The target is a cupin 2 conserved barrel domain-containing protein, and the binder is a nanobody.

Target sequence: MKRVYSNVDQGALLLTICHFSDITESRKDLSPESECLQAAAKKIPPGTKFRPHRHNEVVRNTRHTQEAWVVLQGRVLAKFYDLDDQIILEEELSAGSCAIVYRAGHGFEVLEDETVLYEFKSGPYFGSETDKEFID

Starting nanobody: QVQLVESGGGLVQPGGSLRLSCAASRSISSAIRTGWYRQAPGKERESVASHSSSGSTYYADSVKGRFTISRDNAKNTVYLQMNSLKPEDTAVYYCTTSYVDVPPGSWGQGTQVTVSS

Backbone model:
């Protein structure tokens, strides 16, 4: 599992990457508790049951749009940028790879036919005009 | 923690050259990014040049063609070759290194570059 921190905003966590082979525990917390996008990997044996429940309503104030990708099949080359918009990491993601972006610039290139991934991100969504700025 | 010590600054006339050095306390062969920033009086710190372990190299438009970033892994040293210096290049220069799973330390002292006639 990889974590990358900003040089620009010293100590700010930019991203987490977890590949399938990194998941060796019954539970692996992927994001720090302080981040608004919470993610964990679980390795669950057959016959395990989870008691049905509903979460309480909680007011949260967040300012960062954070997102995660889970590659189901195929391959992408992910590019991550520090807060000065400079490349800090390039990582190939394949089936079972998860990437979580807390505040890093990011993009990706599809390397393989039939590539499929889930994308999750914090909301609500306020429209495309205010959502993002491109890095060239 | 990574400790970084910049050196090689000084006073130089316009059109002159300087080579900055940055000694790192951790192996730079494992760094995912090395780079140089500068801060002129009254201005924000800005990225000047960087190199990623994937082979991408960046130069600010104001220095492109005049500055060259390089490194020597055996000496654990990052360099910035600055040619055709201009008064606008006057600043304190700082180096950085990034590593997987390593939070960066504080900025170093930097090295002063002054370009004046």
């Amino acid at each position: 599992m990889k974590r990358v921190y900003s040089n620009v905003d010293q100590g700010a966590l930019l991203l987490t990457i977890c590949h399938f082979s990194d998941i060796t525990e019954s539970r692996k917390d992927l994001s720090p508790e302080s981040e608004c996008l919470q993610a964990a990997a679980k390795k669950i044996p057959p016959g395990t049951k989870f008691r049905p429940h509903r979460h309480n309503e909680v007011v949260r104030n967040t300012r960062h749009t954070q997102e995660a990708w889970v590659v189901l099949q195929g391959r992408v080359l992910a590019k991550f940028y520090d807060l000065d918009d400079q490349i800090i990491l390039e990582e190939e993601l394949s089936a079972g790879s998860c990437a979580i972006v807390y505040r890093a610039g990011h993009g990706f290139e599809v390397l393989e036919d039939e590539t499929v991934l889930y994308e999750f991100k914090s909301g609500p969504y306020f429209g495309s005009e205010t959502d993002k700025e491109f890095i060239d | 923690q990574v400790q970084l010590v910049e050196s090689g600054g000084g006073l130089v006339q316009p059109g002159g050259s300087l080579r900055l050095s940055c000694a790192a306390s951790r192996s730079i062969s494992s760094a995912i990014r090395t780079g140089w920033y500068r801060q002129a009086p009254g201005k924000e710190r800005e990225s000047v040049a960087s190199h990623s372990s994937s082979g991408s190299t960046y130069y600010a438009d104001s220095v492109k063609g005049r500055f060259t970033i390089s490194r020597d892994n055996a000496k654990n040293t990052v360099y910035l070759q600055m040619n055709s210096l201009k008064p606008e290049d006057t600043a304190v220069y700082y180096c950085t290194t990034s590593y997987v799973d390593v939070p960066p330390g504080s900025w170093g002292q930097g090295t002063q570059v002054t370009v004046s006639s």

The site joins two stretches of the target: the N-terminus, with a strand from Lys2 to Tyr5, and the segment from Asp82 to Glu91, which ends in another strand. Target residues named below fall within 1–11 or 82–91, and all others are the nanobody's, numbered sequentially rather than by an antibody scheme. All structures and outcomes here are computed, not measured. Each variant is built on the current lead, initially the starting nanobody, and compared with it.

## Variant 1: V100F

V100F leaves predicted binding about unchanged. In CDR3, Val100 rests against the target's Lys2, and the larger phenylalanine also reaches Val4 and Leu89. The extra hydrophobic contact brings no clear benefit here, and valine stays.

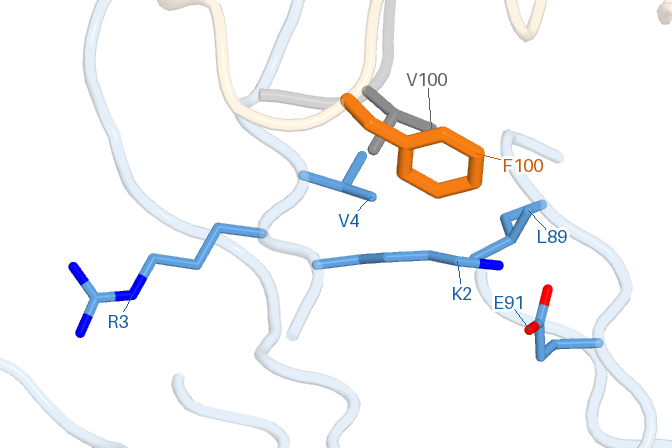
V100F beside target Lys2, Val4 and Leu89, with the old side chain gray, the new one orange and target residues blue. Throughout, dashed lines are the polar contacts of just the one model drawn; the text goes by what most predictions agree on, which may be fewer bonds.

## Variant 2: S52I

The S52I change is predicted to help binding. Ser52 in CDR2 only grazes the target's Ile87, whereas isoleucine lies against Ile87, Ile88 and Glu90. Nearby, Arg33 trades its salt bridges with Asp82 and Asp84 for a hydrogen bond to the Ile87 backbone. Covering the two target isoleucines probably outweighs the lost charge pairs. This becomes the current lead.

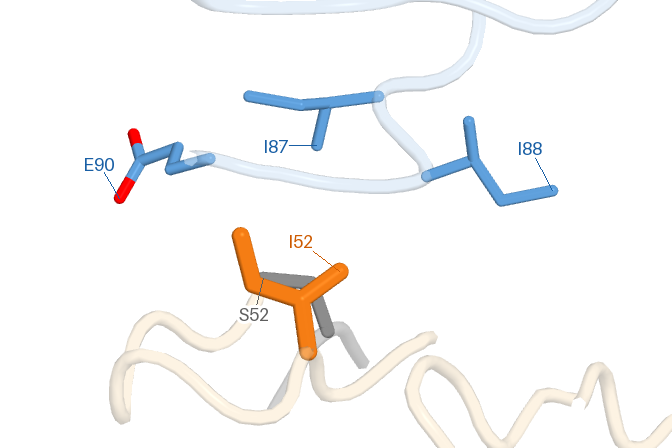
S52I with target Ile87, Ile88 and Glu90.

## Variant 3: I32V

If I32V is introduced, binding is expected to weaken. Ile32 in CDR1 spans the target's Val4 and Leu89, but valine, one carbon smaller, keeps only Leu89. Ser98 also loses touch with Ile88. The extra reach seems useful, and Ile32 stays.

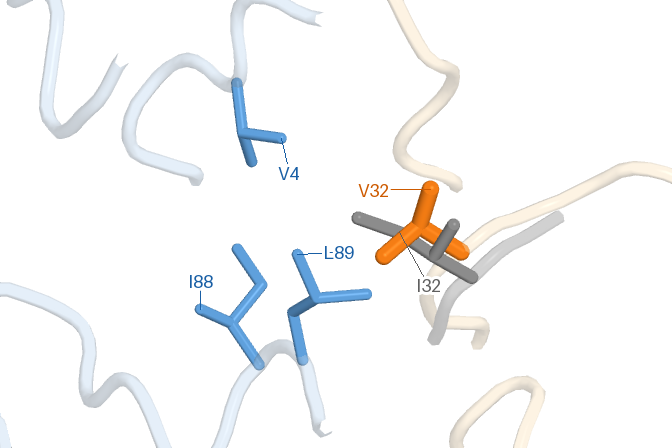
I32V with target Val4, Ile88 and Leu89.

## Variant 4: I52A

I52A weakens predicted binding. Alanine keeps the contact with the target's Ile87 but cannot reach Ile88 or Glu90. Arg33 recovers both salt bridges, apparently without making up for the lost packing. The current lead keeps Ile52.

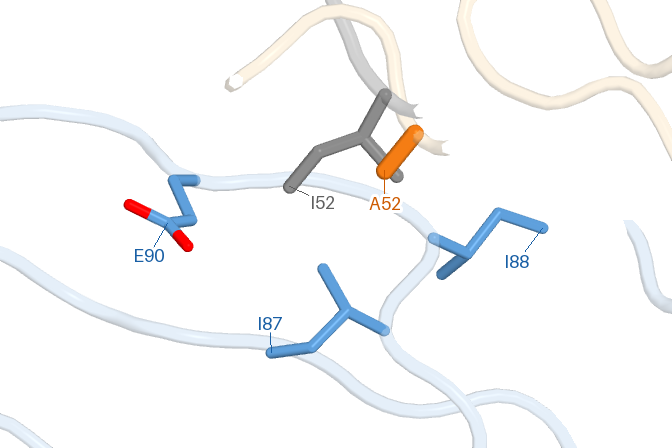
I52A with target Ile87, Ile88 and Glu90.

## Variant 5: S106G

The S106G change is about neutral for modelled binding. Serine and glycine at this CDR3 position both just brush the target's Gln10, so there is little to lose. The replacement is not kept.

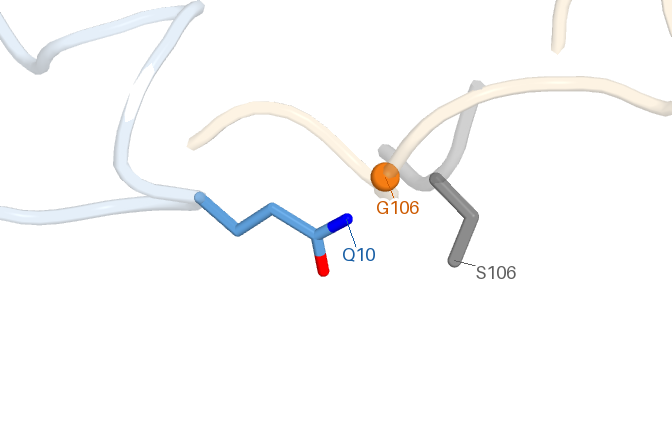
S106G with target Gln10.

## Variant 6: V100F

With Ile52 now present, introducing V100F is expected to improve binding. The ring again adds the target's Val4 and Leu89 to Lys2, while Ile32 gives up Leu89. These are the ring contacts seen in variant 1, so they don't explain why the outcome depends on the background. The current lead now carries S52I+V100F.

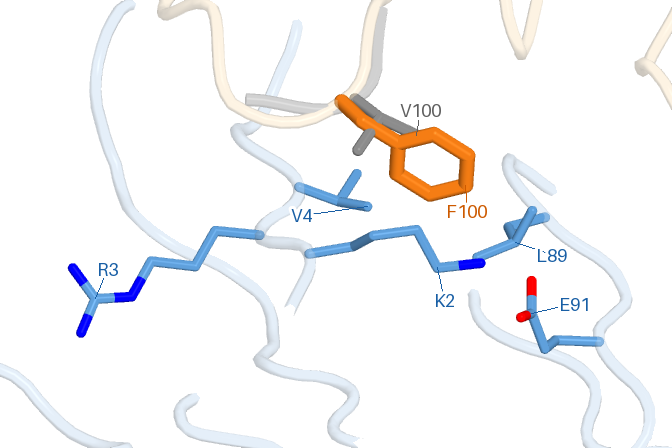
V100F with target Lys2, Val4 and Leu89.

## Variant 7: I52A

I52A, this time alongside Phe100, greatly weakens predicted binding. Alanine loses the target's Ile88 and Glu90 and scarcely meets Ile87, while Tyr58 shifts from Ile87 to Gln86. Leaving Ile87 poorly covered may explain the larger penalty. Ile52 is retained.

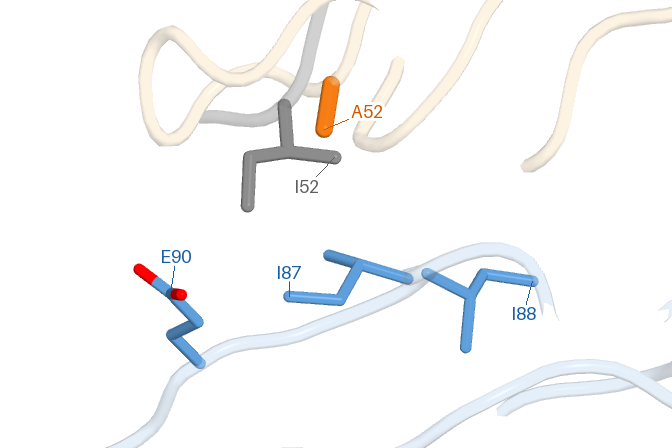
I52A with target Ile87, Ile88 and Glu90.

## Variant 8: T97S+S98L+D101A

The T97S+S98L+D101A change in CDR3 is predicted to hurt binding. Position 97 remains marginal to the target's Asn7. Leu98 replaces serine's hydrogen bond to Asn7 with packing against Val4, Asn7 and Ile88. Ala101 keeps the main-chain pairing with Arg3 but loses aspartate's additional bond to that backbone. The cost cannot be assigned to one replacement, and none is kept.

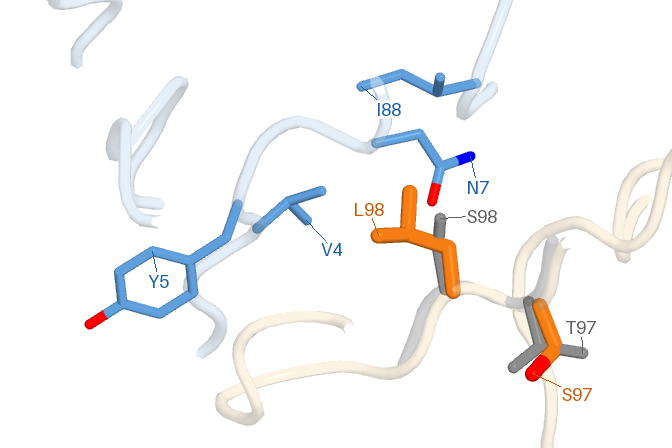
S98L and T97S with target Val4, Asn7 and Ile88.

## Variant 9: F100Q+D101E+P103F

If F100Q+D101E+P103F is introduced, binding is expected to weaken sharply. No reliable bound arrangement emerges, so the new contacts are unknown. The original residues hold the target's Lys2 to Tyr5, and altering three at once may unsettle CDR3 along that strand. The current lead stands.

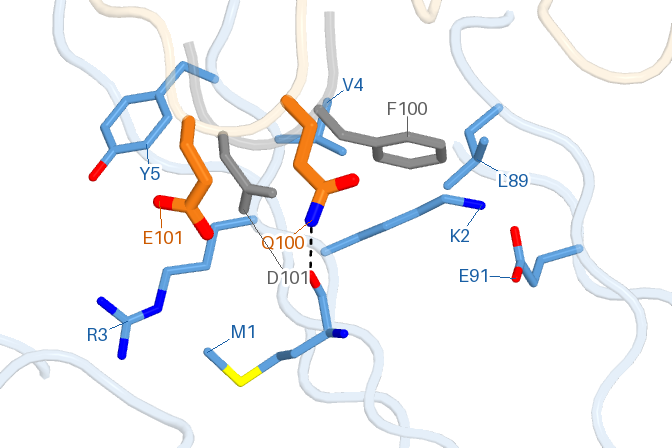
F100Q and D101E with target Lys2, Arg3, Val4 and Leu89.

## Variant 10: S98L

S98L alone leaves predicted binding about the same. Leucine gives up the hydrogen bond to the target's Asn7 but packs against Asn7 and Ile88, seemingly an even trade. This points toward the other replacements, or the combination, as the problem in variant 8. Ser98 stays.

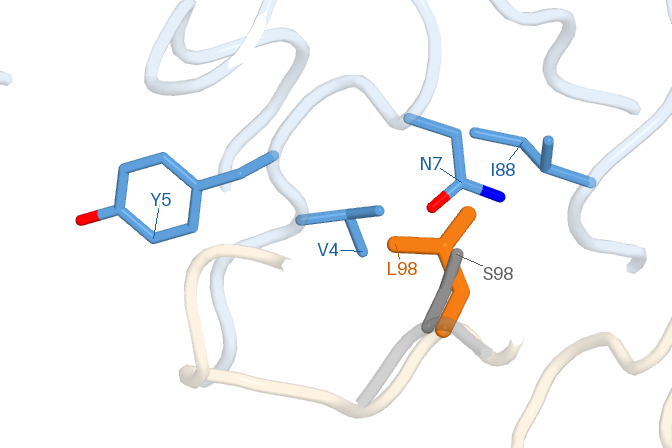
S98L with target Asn7 and Ile88.

## Variant 11: T96I+D101L+V102I

The T96I+D101L+V102I change is roughly neutral for computed binding. Ile96 meets the target's Asn7 as threonine does, and position 102 stays at the fringe of Tyr5. Leu101 loses the side-chain bond to Arg3 but keeps the main-chain pairing and adds contact with Lys2. Aspartate thus looks dispensable in this combination, which is not carried forward.

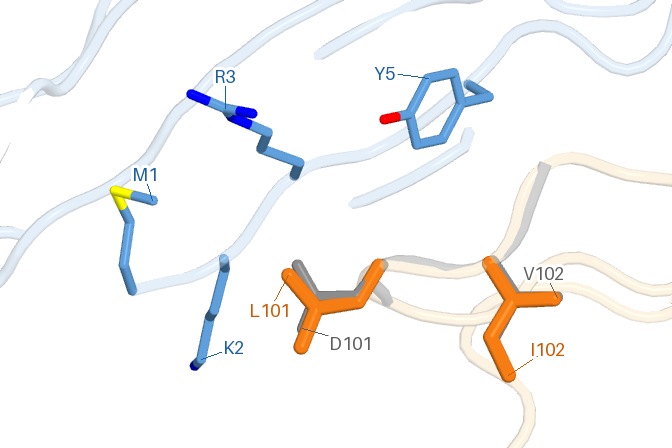
D101L and V102I with target Lys2, Arg3 and Tyr5.

## Variant 12: S54D+P103S+G105K

If S54D+P103S+G105K is introduced, predicted binding weakens. In CDR2, Ser54's hydrogen bond to the target's Glu90 gives way to two neighbouring negative charges. Ser103 still touches Tyr5, and Lys105 gains a backbone hydrogen bond with Gln10. Repulsion is a plausible cause, though losing proline's rigidity could also matter. All three are dropped.

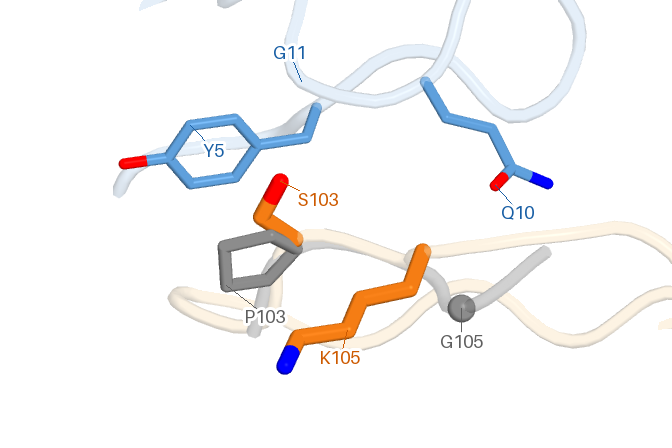
P103S and G105K with target Tyr5, Gln10 and Gly11.

## Variant 13: Y58N+F100V+P104G

Y58N+F100V+P104G leaves modelled binding about unchanged. All three side chains shrink: Asn58 in CDR2 hardly reaches the target's Ile87, Val100 keeps only Lys2, and Gly104 lets go of Gln10. Meanwhile Ile32 regains Leu89, and framework Trp107 packs against Asn7 and bonds to its backbone, which may compensate. The current lead stands.

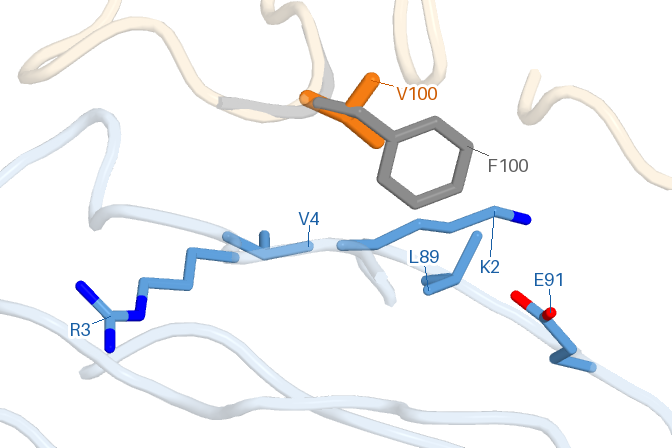
F100V with target Lys2, Val4 and Leu89.

## Variant 14: R33K+D101Y+P104L

The R33K+D101Y+P104L change is predicted to hurt binding badly. Lys33 preserves arginine's contacts with the target's Ile87 and Ile88, and Leu104 still meets Gln10. Tyr101 loses aspartate's extra bond to Arg3, but bonds to the Met1 backbone and packs along Met1 to Arg3. These contacts don't account for so large a loss. None of the replacements is kept.

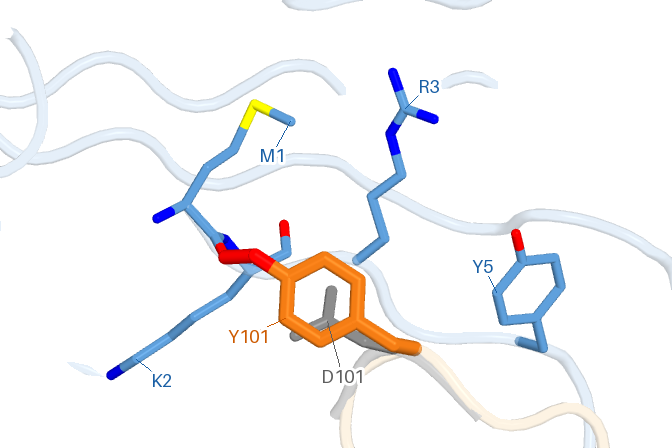
D101Y with target Met1, Lys2 and Arg3.

## Variant 15: F100R

If F100R is introduced, binding is expected to weaken greatly. Arginine bonds to the target's Met1 backbone and still touches Lys2, but abandons Val4 and Leu89. Valine lacks those two contacts at much less cost, so the likelier trouble is a positive charge beside Lys2 and Arg3. Phe100 stays.

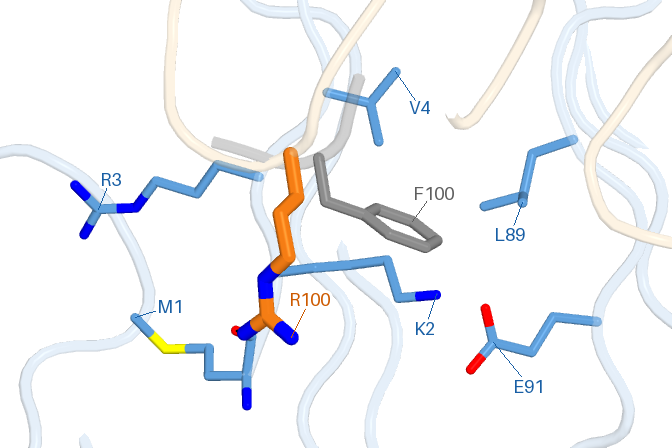
F100R with target Met1, Lys2, Arg3, Val4 and Leu89.

## Variant 16: R33Y+S98L+G105A

R33Y+S98L+G105A strengthens predicted binding. Tyr33 in CDR1 loses the bond to the target's Ile87 backbone but keeps Ile88, which Leu98 also covers along with Asn7. Ala105 gains a backbone hydrogen bond with Gln10, Thr96 now bonds to Asn7, and Trp107 settles against Gln10. Since S98L alone is neutral, the gain presumably involves the other replacements or their combination. All three enter the current lead.

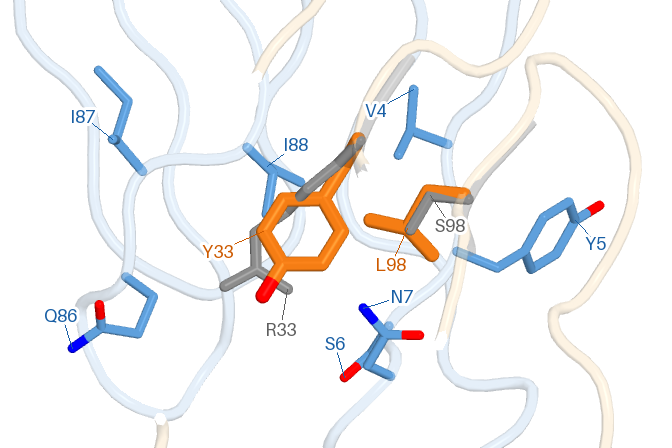
S98L and R33Y with target Asn7, Ile87 and Ile88.

## Variant 17: L98K

The L98K change severely hurts predicted binding. Lysine still packs against the target's Asn7 and Ile88, and adds a hydrogen bond to Asn7 and a salt bridge with Asp82. Both serine and leucine are tolerated here, so the cost of burying a charge beside Ile88 may exceed what those bonds return. Leu98 stays.

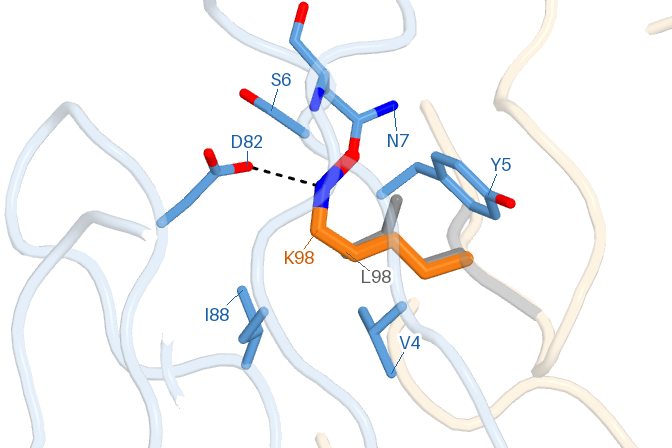
L98K with target Asn7, Asp82 and Ile88.

## The resulting design

The best design overall is variant 16, which carries R33Y+S52I+S98L+V100F+G105A. Its predicted binding is far better than the starting nanobody's, and its interface is modelled with confidence.

Final nanobody: QVQLVESGGGLVQPGGSLRLSCAASRSISSAIYTGWYRQAPGKERESVASHISSGSTYYADSVKGRFTISRDNAKNTVYLQMNSLKPEDTAVYYCTTLYFDVPPASWGQGTQVTVSS

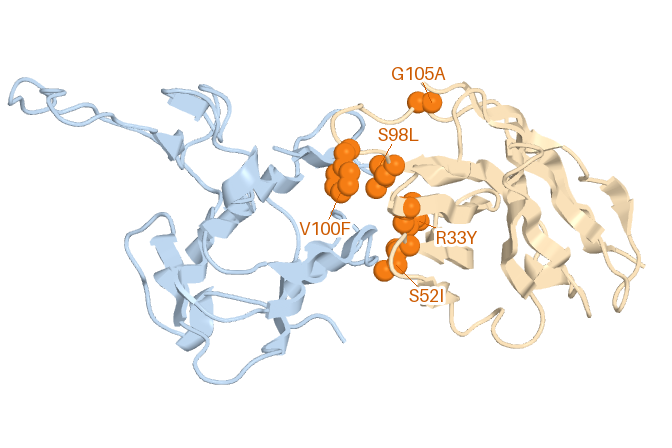
The whole final complex, with the target pale blue, the binder pale orange and side chains that differ from the start as orange spheres.

## What this target wants

The predictions favor hydrophobic coverage of the target's Val4, Ile87, Ile88 and Leu89. The clearest case is nanobody position 52, where isoleucine beats both serine and alanine. Position 32 prefers isoleucine to valine, and phenylalanine at 100 helps once Ile52 is present. Position 98 accepts serine or leucine, while Tyr33 and Ala105 are supported only as part of a combination.

Around this core, the favored design pairs the main chain of position 101 with the target's Arg3, sets Pro103 against Tyr5, and offers uncharged hydrogen-bonding groups to Asn7, Gln10, Asp84 and Glu90.

The predictions argue against shrinking positions 32 or 52, placing a positive charge at 98 or 100 and, more tentatively, putting an acid at 54 beside Glu90. Salt bridges to the target's aspartates appear to be a poor substitute for well-fitted nonpolar side chains.